Mutations in an antibody Fv against a MaoC-like domain protein

The target was a bacterial MaoC-like domain-containing protein: MSLNASDLKEGTTHSARLVEDLKRTQIVQYAGSSGDYNPIHTDELFATQAAGYPGVFAHGMLTMGMTGKMLTDYVGDGRLTKFGVRFTNQVWPGDDLDSTATFENMEDVDGETLANFEVTTINQDGAVVLKGYAQARVD

The starting Fv, numbered sequentially along each chain, was: VH: QVQLLESGAVLARPGTSVKISCKASGFIFTEYILHWVKQRPGQGLEWIGGNLALYGKTMYDPKFQGRVTITADTSTSTVFMELSSLRSEDTAVYYCARGERRYFAYWGQGTLVTVSS VL: DIQMTQSPSSLSASVGDRVTITCKASQDISDFLSWYQQKPEKAPKSLIYYADRLEDGVPSRFSGSGSGTDYTLTISSLQPEDFATYYCLQQKSRPYTFGGGTKVEIK

Predicted structure:
Amino acid sequence: MSLNASDLKEGTTHSARLVEDLKRTQIVQYAGSSGDYNPIHTDELFATQAAGYPGVFAHGMLTMGMTGKMLTDYVGDGRLTKFGVRFTNQVWPGDDLDSTATFENMEDVDGETLANFEVTTINQDGAVVLKGYAQARVD
Amino acid sequence: QVQLLESGAVLARPGTSVKISCKASGFIFTEYILHWVKQRPGQGLEWIGGNLALYGKTMYDPKFQGRVTITADTSTSTVFMELSSLRSEDTAVYYCARGERRYFAYWGQGTLVTVSS
Amino acid sequence: DIQMTQSPSSLSASVGDRVTITCKASQDISDFLSWYQQKPEKAPKSLIYYADRLEDGVPSRFSGSGSGTDYTLTISSLQPEDFATYYCLQQKSRPYTFGGGTKVEIK
Repeated sequence: MSLNASDLKEGTTHSARLVEDLKRTQIVQYAGSSGDYNPIHTDELFATQAAGYPGVFAHGMLTMGMTGKMLTDYVGDGRLTKFGVRFTNQVWPGDDLDSTATFENMEDVDGETLANFEVTTINQDGAVVLKGYAQARVD
Repeated sequence: QVQLLESGAVLARPGTSVKISCKASGFIFTEYILHWVKQRPGQGLEWIGGNLALYGKTMYDPKFQGRVTITADTSTSTVFMELSSLRSEDTAVYYCARGERRYFAYWGQGTLVTVSS
Repeated sequence: DIQMTQSPSSLSASVGDRVTITCKASQDISDFLSWYQQKPEKAPKSLIYYADRLEDGVPSRFSGSGSGTDYTLTISSLQPEDFATYYCLQQKSRPYTFGGGTKVEIK
């Protein structure tokens, strides 16, 4: 399914729940699949005693991956042409995450219509954990 | 540092409305839910609802929906709670709070609203 | 809505006593429970989050435990400054609900 330019106007947003009650096992699964075994994500004693965090937390790239899935579900497979983010707060075990894409404008490039979005992912307290942009080819 | 400064005590008559405020500083106002909590004299705490200014989203405990309106002014970093059709059981201290990691880490000093005939 | 049943509603204890306060949720709240201390005429102060995580600056005599529906706040050796009312709060799902409170009085 692809997104049509006619569906996009000033104020258009798309939101999805990415995860509810993020589990430590999901973080462990991501560590295995990504090869990122940094102990701040995987070793509670290291995270608390050596690094000074309240506990282990999710890889930023896990959050970006979940946000990216929301975007590709929204715009269609193969349509996302740009996706860039900043990580602005830690994502903790137990967090609920919601992501929103907000339409900003369109541009025509080489006969294709590209939609530009602001992207924001928040937790259950409203805190922004990821902020960025996306661009997608639309019909 | 995070601070939540609430408006002053209010004396109101039954059947009227009151609007109280909570001014936030020390964090990005639009990027956290600000909550309101009620406490009647000698009684416990009740969650009323909250506002997430980033999306203009407001949420309420159904018990308060219909008489409570929570709004925000991003230009002043201030959240408001308006309570209409005041009754004597609305006499209470009203706290604003900000959540962090699923707990209310920061609280305002409270606003006493007194409803008397 | 998730109901939080807190007990006892009040208790009296001496300095040095061990004090135990319980909260029972009407359904599983996945350790999304926090504890607050409130002194007269003051805003609540957070003590514990995620059921058992002590907030920075809170004395180590305070501890939390429990899981599922049953949660406990323990003060291992009561001090004069611990005279207060204590509340639990669940943040598993909205509406968020507090326990009824436990007033701790020093004998």

All structures and binding outcomes described here are computational predictions, and none was measured.

The heavy-chain Leu52Tyr mutant scored far below the starting sequence. Leu52, in CDR-H2, had rested against target Gly126, and the mutant could not be placed reliably on the target. Glycine lets a partner approach the backbone closely, perhaps leaving no room for an aromatic ring.

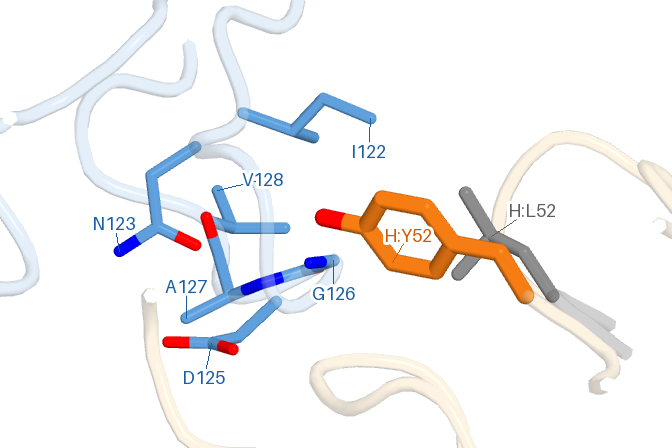
Heavy-chain Leu52Tyr (old side chain gray, new orange, target residues blue), overlaid on the parent pose near target Ile122, Gly126 and Ala127. In every panel, a dashed line is a polar contact in that particular model; a bond that most other predictions lack is treated as absent in the text.

Heavy-chain Tyr32Asp, in CDR-H1, was expected to hurt binding severely. The tyrosine had lain against target Ala127, whereas the aspartate mutant had no dependable bound arrangement. A short, charged side chain offers little to a methyl group and may have been repelled by nearby target Asp125.

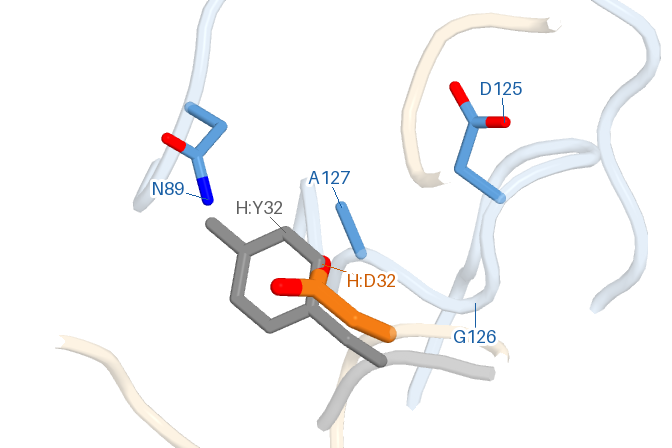
Heavy-chain Tyr32Asp on the parent pose, with target Asp125, Gly126 and Ala127.

A mutant combining heavy-chain Leu52Ser, Gly99Ala, Glu100Lys and Arg102Tyr scored far below the parent sequence, and its placement was uncertain. In CDR-H3, Gly99 and Glu100 had only grazed target Asp125. Arg102, however, had formed a salt bridge with target Asp96, packed against Gln124 and made hydrogen bonds involving backbone with Gly94 and Asp125. Tyrosine cannot supply that charge, although no single mutation could be blamed.

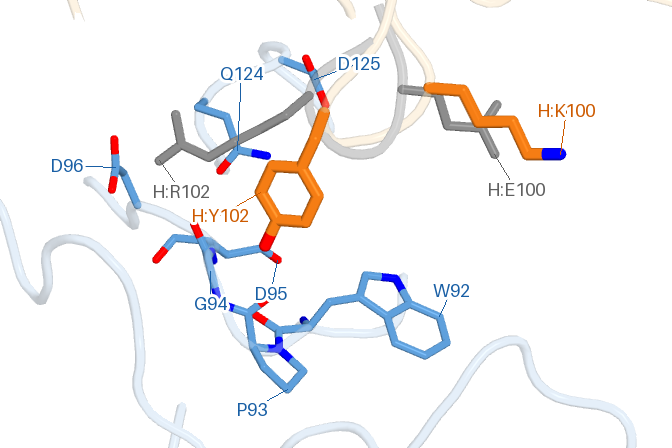
Heavy-chain Arg102Tyr and Glu100Lys on the parent pose, with target Gly94, Asp96, Gln124 and Asp125.

Heavy-chain Tyr32Arg scored above the parent sequence and was carried forward. Arginine packed against target Ala127 as tyrosine had, so no new contact accounted for the gain. Its long stem can provide nonpolar surface, and its positive charge may suit the neighbourhood of target Asp125, consistent with the aspartate result.

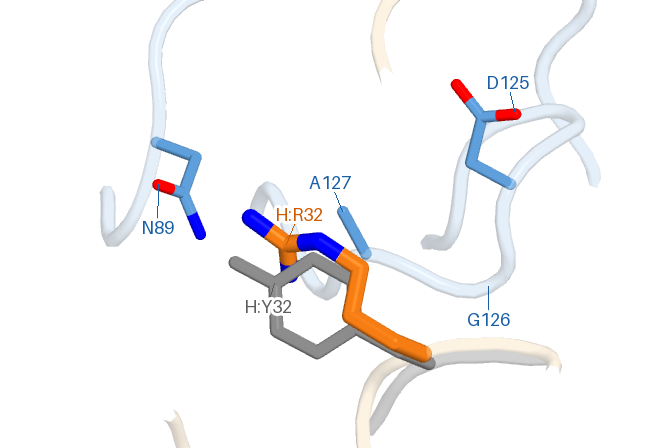
Heavy-chain Tyr32Arg with target Asn89, Asp125 and Ala127.

Heavy-chain Arg102Phe was expected to hurt binding greatly, and no trustworthy complex emerged. Phenylalanine could preserve bulk beside target Gln124 but not the salt bridge with Asp96. This single mutation suggested that the arginine was an anchor whose charge and hydrogen-bond donors a ring could not replace.

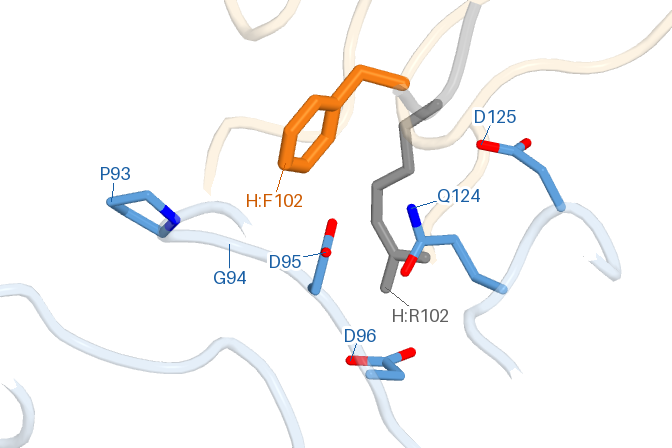
Heavy-chain Arg102Phe on the parent pose, with target Asp96, Gln124 and Asp125.

The light-chain Phe32His mutant scored above the parent sequence and replaced it. In CDR-L1, phenylalanine had packed against target Asp21 and Gly94. Histidine kept the Gly94 contact and formed a hydrogen bond with Asp21. Giving the carboxylate a polar partner probably outweighed the accompanying loss of packing between heavy-chain Arg101 and target Pro54.

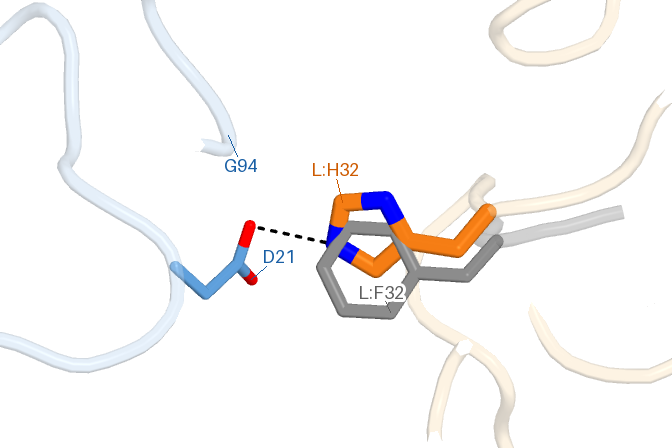
Light-chain Phe32His with target Asp21 and Gly94.

Light-chain Arg53Ile, in CDR-L2, scored about level with the parent sequence and was not adopted. The arginine had formed a salt bridge with target Glu44 and a hydrogen bond to the Pro54 backbone, but sat close to the like charge of Arg24. Isoleucine merely brushed Pro54. The lost attraction and the relieved repulsion may have cancelled.

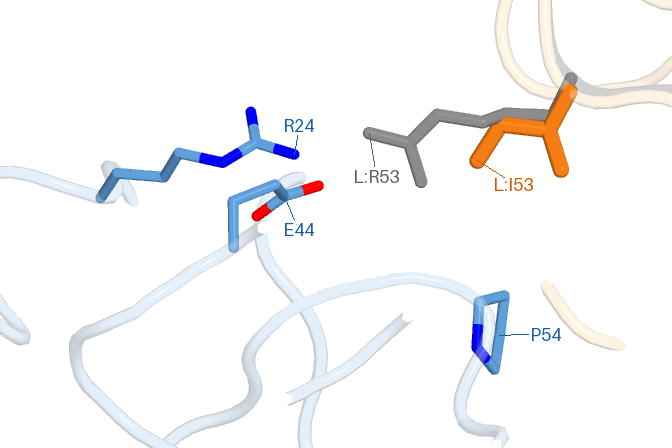
Light-chain Arg53Ile with target Arg24, Glu44 and Pro54.

Together, heavy-chain Tyr55Asp, Gly99Phe and Glu100Arg and light-chain Ser30Thr scored far below the parent sequence, with no convincing bound position. Tyr55 had packed against target Ile122, while Gly99 and Glu100 lay at the fringe of target Asp125, and Ser30 at that of Asp21. A carboxylate beside isoleucine, or a large ring in place of glycine, could have been responsible, but their effects were not separated.

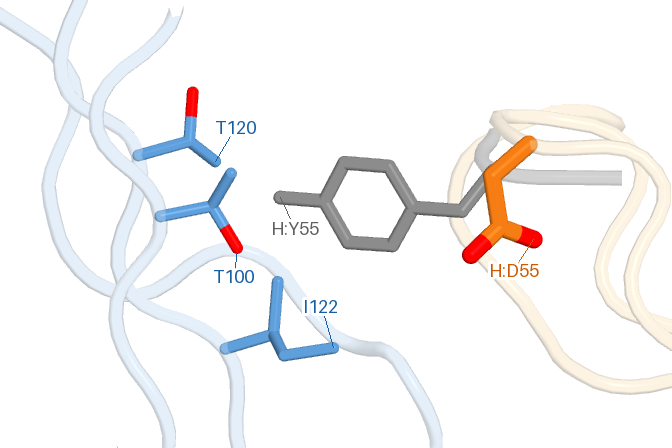
Heavy-chain Tyr55Asp on the parent pose, with target Thr100, Thr120 and Ile122.

Heavy-chain Glu100Asp and Tyr103Arg, combined with light-chain Arg53Ile and Gln91Ala, were expected to help binding, and all four entered the parent sequence. The contacts did not explain the gain. Asp100 only skimmed target Asp125, as glutamate had, and heavy-chain position 103 and light-chain position 91 had no lasting target contact before or after. Ile53 again gave up the arginine's polar interactions, a change that had been neutral alone. An indirect effect on loop shape or overall charge was possible.

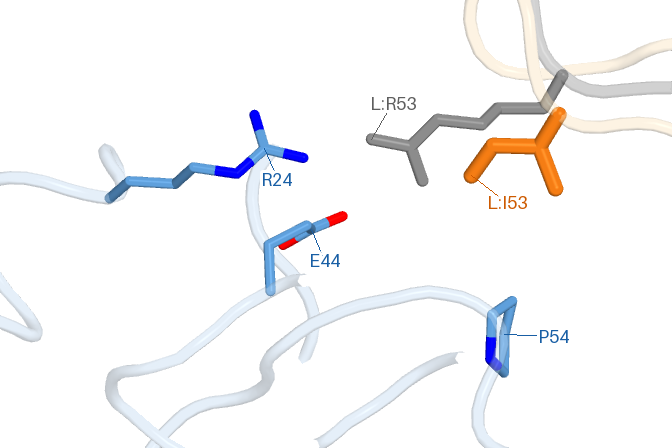
Light-chain Arg53Ile with target Arg24, Glu44 and Pro54.

The mutant carrying heavy-chain Arg32Ser, Tyr55Leu and Arg101Lys and light-chain Ser30Ala scored far below the parent sequence. Ser32 lost the packing on target Ala127 and only grazed Asp125 and Gly126, while Leu55 scarcely reached Ile122. Lys101 retained the arginine's packing on target Trp92 and its backbone hydrogen bond to Asp125, and Ala30 remained peripheral to Asp21. Lost packing was a plausible cause, though no one mutation was isolated.

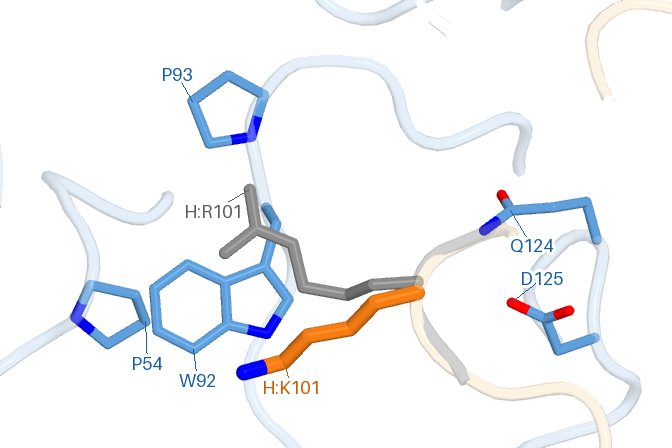
Heavy-chain Arg101Lys with target Pro54, Trp92 and Asp125.

Light-chain Tyr49Pro was expected to hurt binding. This framework tyrosine had made only glancing contact with target Pro54, and proline made none that persisted. Neighbouring light-chain Tyr50 lost its packing on target Pro93 and Gly94, although heavy-chain Arg101 regained contact with Pro54. The mutation may have disturbed the base of CDR-L2.

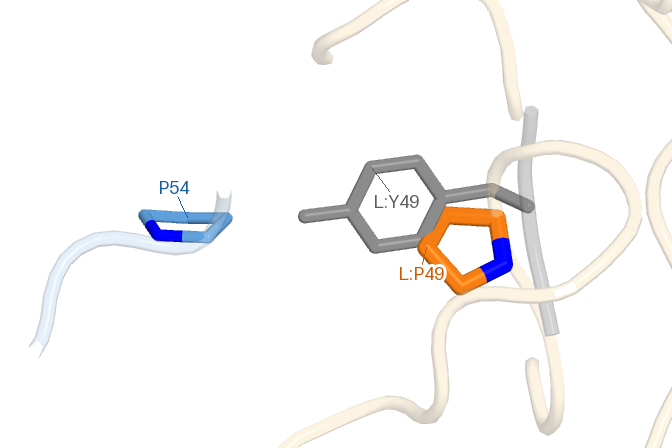
Light-chain Tyr49Pro with target Pro54.

Heavy-chain Tyr55Val scored much the same as the parent sequence, which was retained. Valine had no sustained contact with the target, so the tyrosine's packing on Ile122 appeared dispensable. This also made reduced packing at position 55 a less likely explanation for the earlier combined losses.

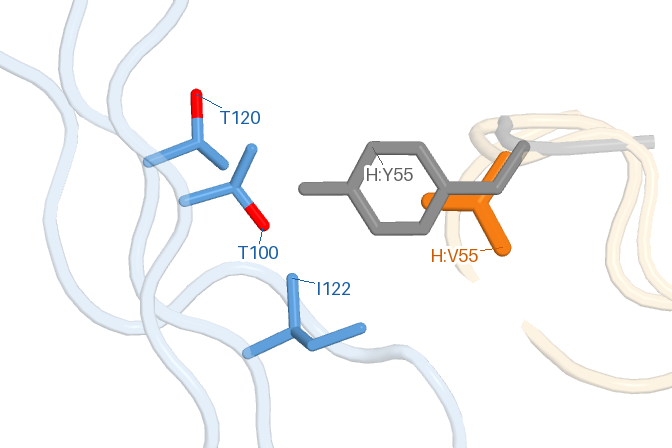
Heavy-chain Tyr55Val with target Thr100, Thr120 and Ile122.

Light-chain Tyr49Val scored below the parent sequence. Only the faint contact with target Pro54 disappeared, which hardly explained the decline. Because valine is well suited to a strand, the cost at this position probably went beyond proline's backbone restrictions and involved the missing ring.

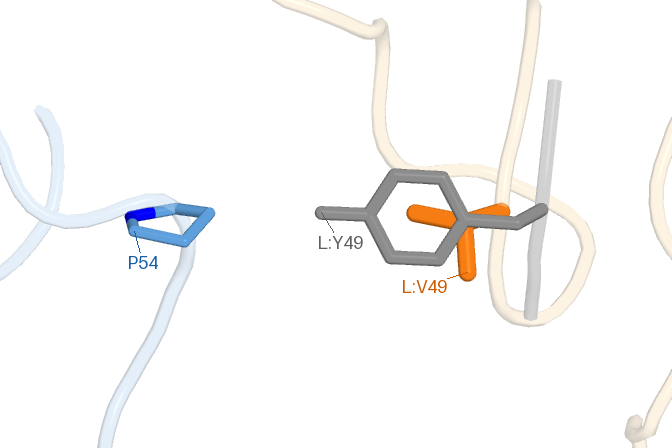
Light-chain Tyr49Val with target Pro54.

Light-chain Tyr49Arg was expected to hurt binding. Arginine still brushed target Pro54, but light-chain Tyr50 lost its packing on target Pro93 and Gly94. Reaching Pro54 was thus not enough. The three substitutions suggested that Tyr49 supported the surrounding binding surface, although only two visibly disrupted the Tyr50 contacts.

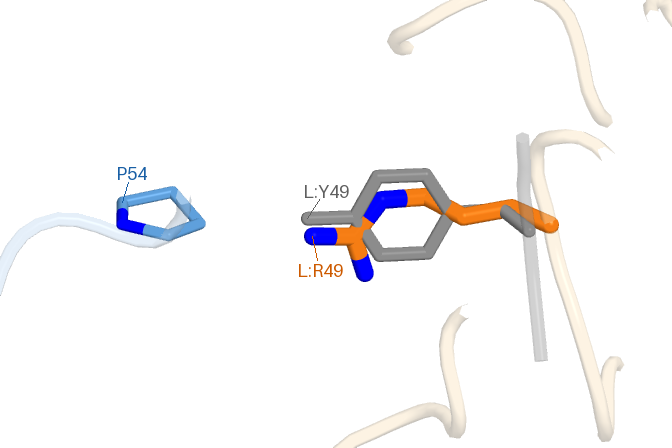
Light-chain Tyr49Arg with target Pro54.

The heavy-chain Ile33Ser mutant scored far below the parent sequence. Isoleucine, in CDR-H1, had packed against target Asp125 and shared a backbone-to-backbone hydrogen bond with it. Serine kept that bond and added another to the Asp125 backbone, but lost the packing, while light-chain Tyr50 lost contact with target Pro93. The extra hydrogen bond apparently could not compensate for the missing nonpolar bulk.

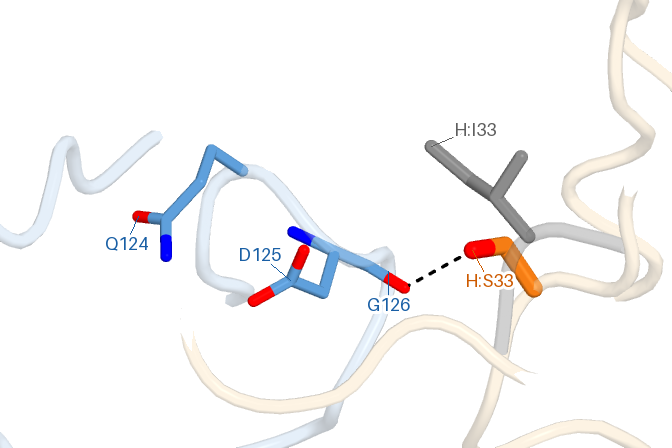
Heavy-chain Ile33Ser with target Gln124, Asp125 and Gly126.

Heavy-chain Arg101Ser scored below the parent sequence. The backbone hydrogen bond to target Asp125 survived, but the packing on Trp92 did not. Arginine, like the lysine tried earlier, could reach the indole ring, whereas serine was presumably too short.

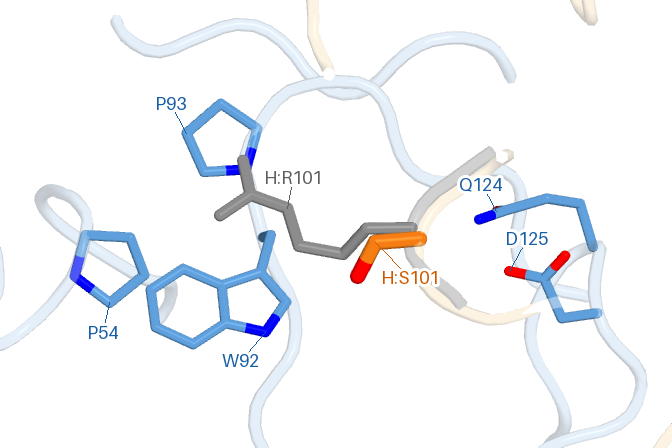
Heavy-chain Arg101Ser with target Pro54, Trp92 and Asp125.

The best design carried heavy-chain Tyr32Arg, Glu100Asp and Tyr103Arg with light-chain Phe32His, Arg53Ile and Gln91Ala. It scored far above the starting sequence and had a confidently predicted interface.

Its sequence was: VH: QVQLLESGAVLARPGTSVKISCKASGFIFTERILHWVKQRPGQGLEWIGGNLALYGKTMYDPKFQGRVTITADTSTSTVFMELSSLRSEDTAVYYCARGDRRRFAYWGQGTLVTVSS VL: DIQMTQSPSSLSASVGDRVTITCKASQDISDHLSWYQQKPEKAPKSLIYYADILEDGVPSRFSGSGSGTDYTLTISSLQPEDFATYYCLQAKSRPYTFGGGTKVEIK

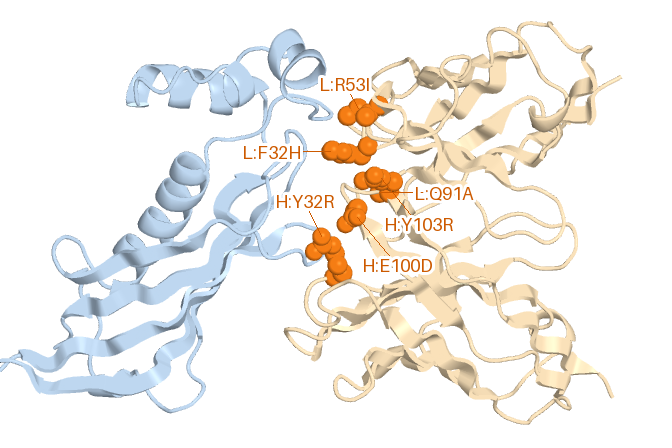
The final complex, with the target pale blue, the Fv pale orange and side chains that differ from the start as orange spheres.

Overall, the predictions favored a heavy chain fitted closely around the target loop from Gln124 to Val128. Arg102 supplied a positive charge for target Asp96, Ile33 provided nonpolar bulk against Asp125, and Leu52 fitted against Gly126. Long side chains suited heavy-chain position 101, beside target Trp92, and position 32, beside Ala127, where arginine was preferred. In the light chain, the predictions favored a hydrogen-bonding ring at position 32 for target Asp21, and tyrosine at position 49, next to the Tyr50 that covered target Pro93 and Gly94. Salt bridges from heavy-chain Glu31 to target Lys131 and from light-chain Lys92 to target Asp21 were present but never tested by mutation.

Heavy-chain position 55 tolerated valine, and light-chain position 53 tolerated isoleucine. The changes to avoid, according to the predictions, were an aromatic ring at heavy-chain position 52 or 102, an acid at heavy-chain position 32, serine at heavy-chain position 33 or 101, and removal of the ring at light-chain position 49.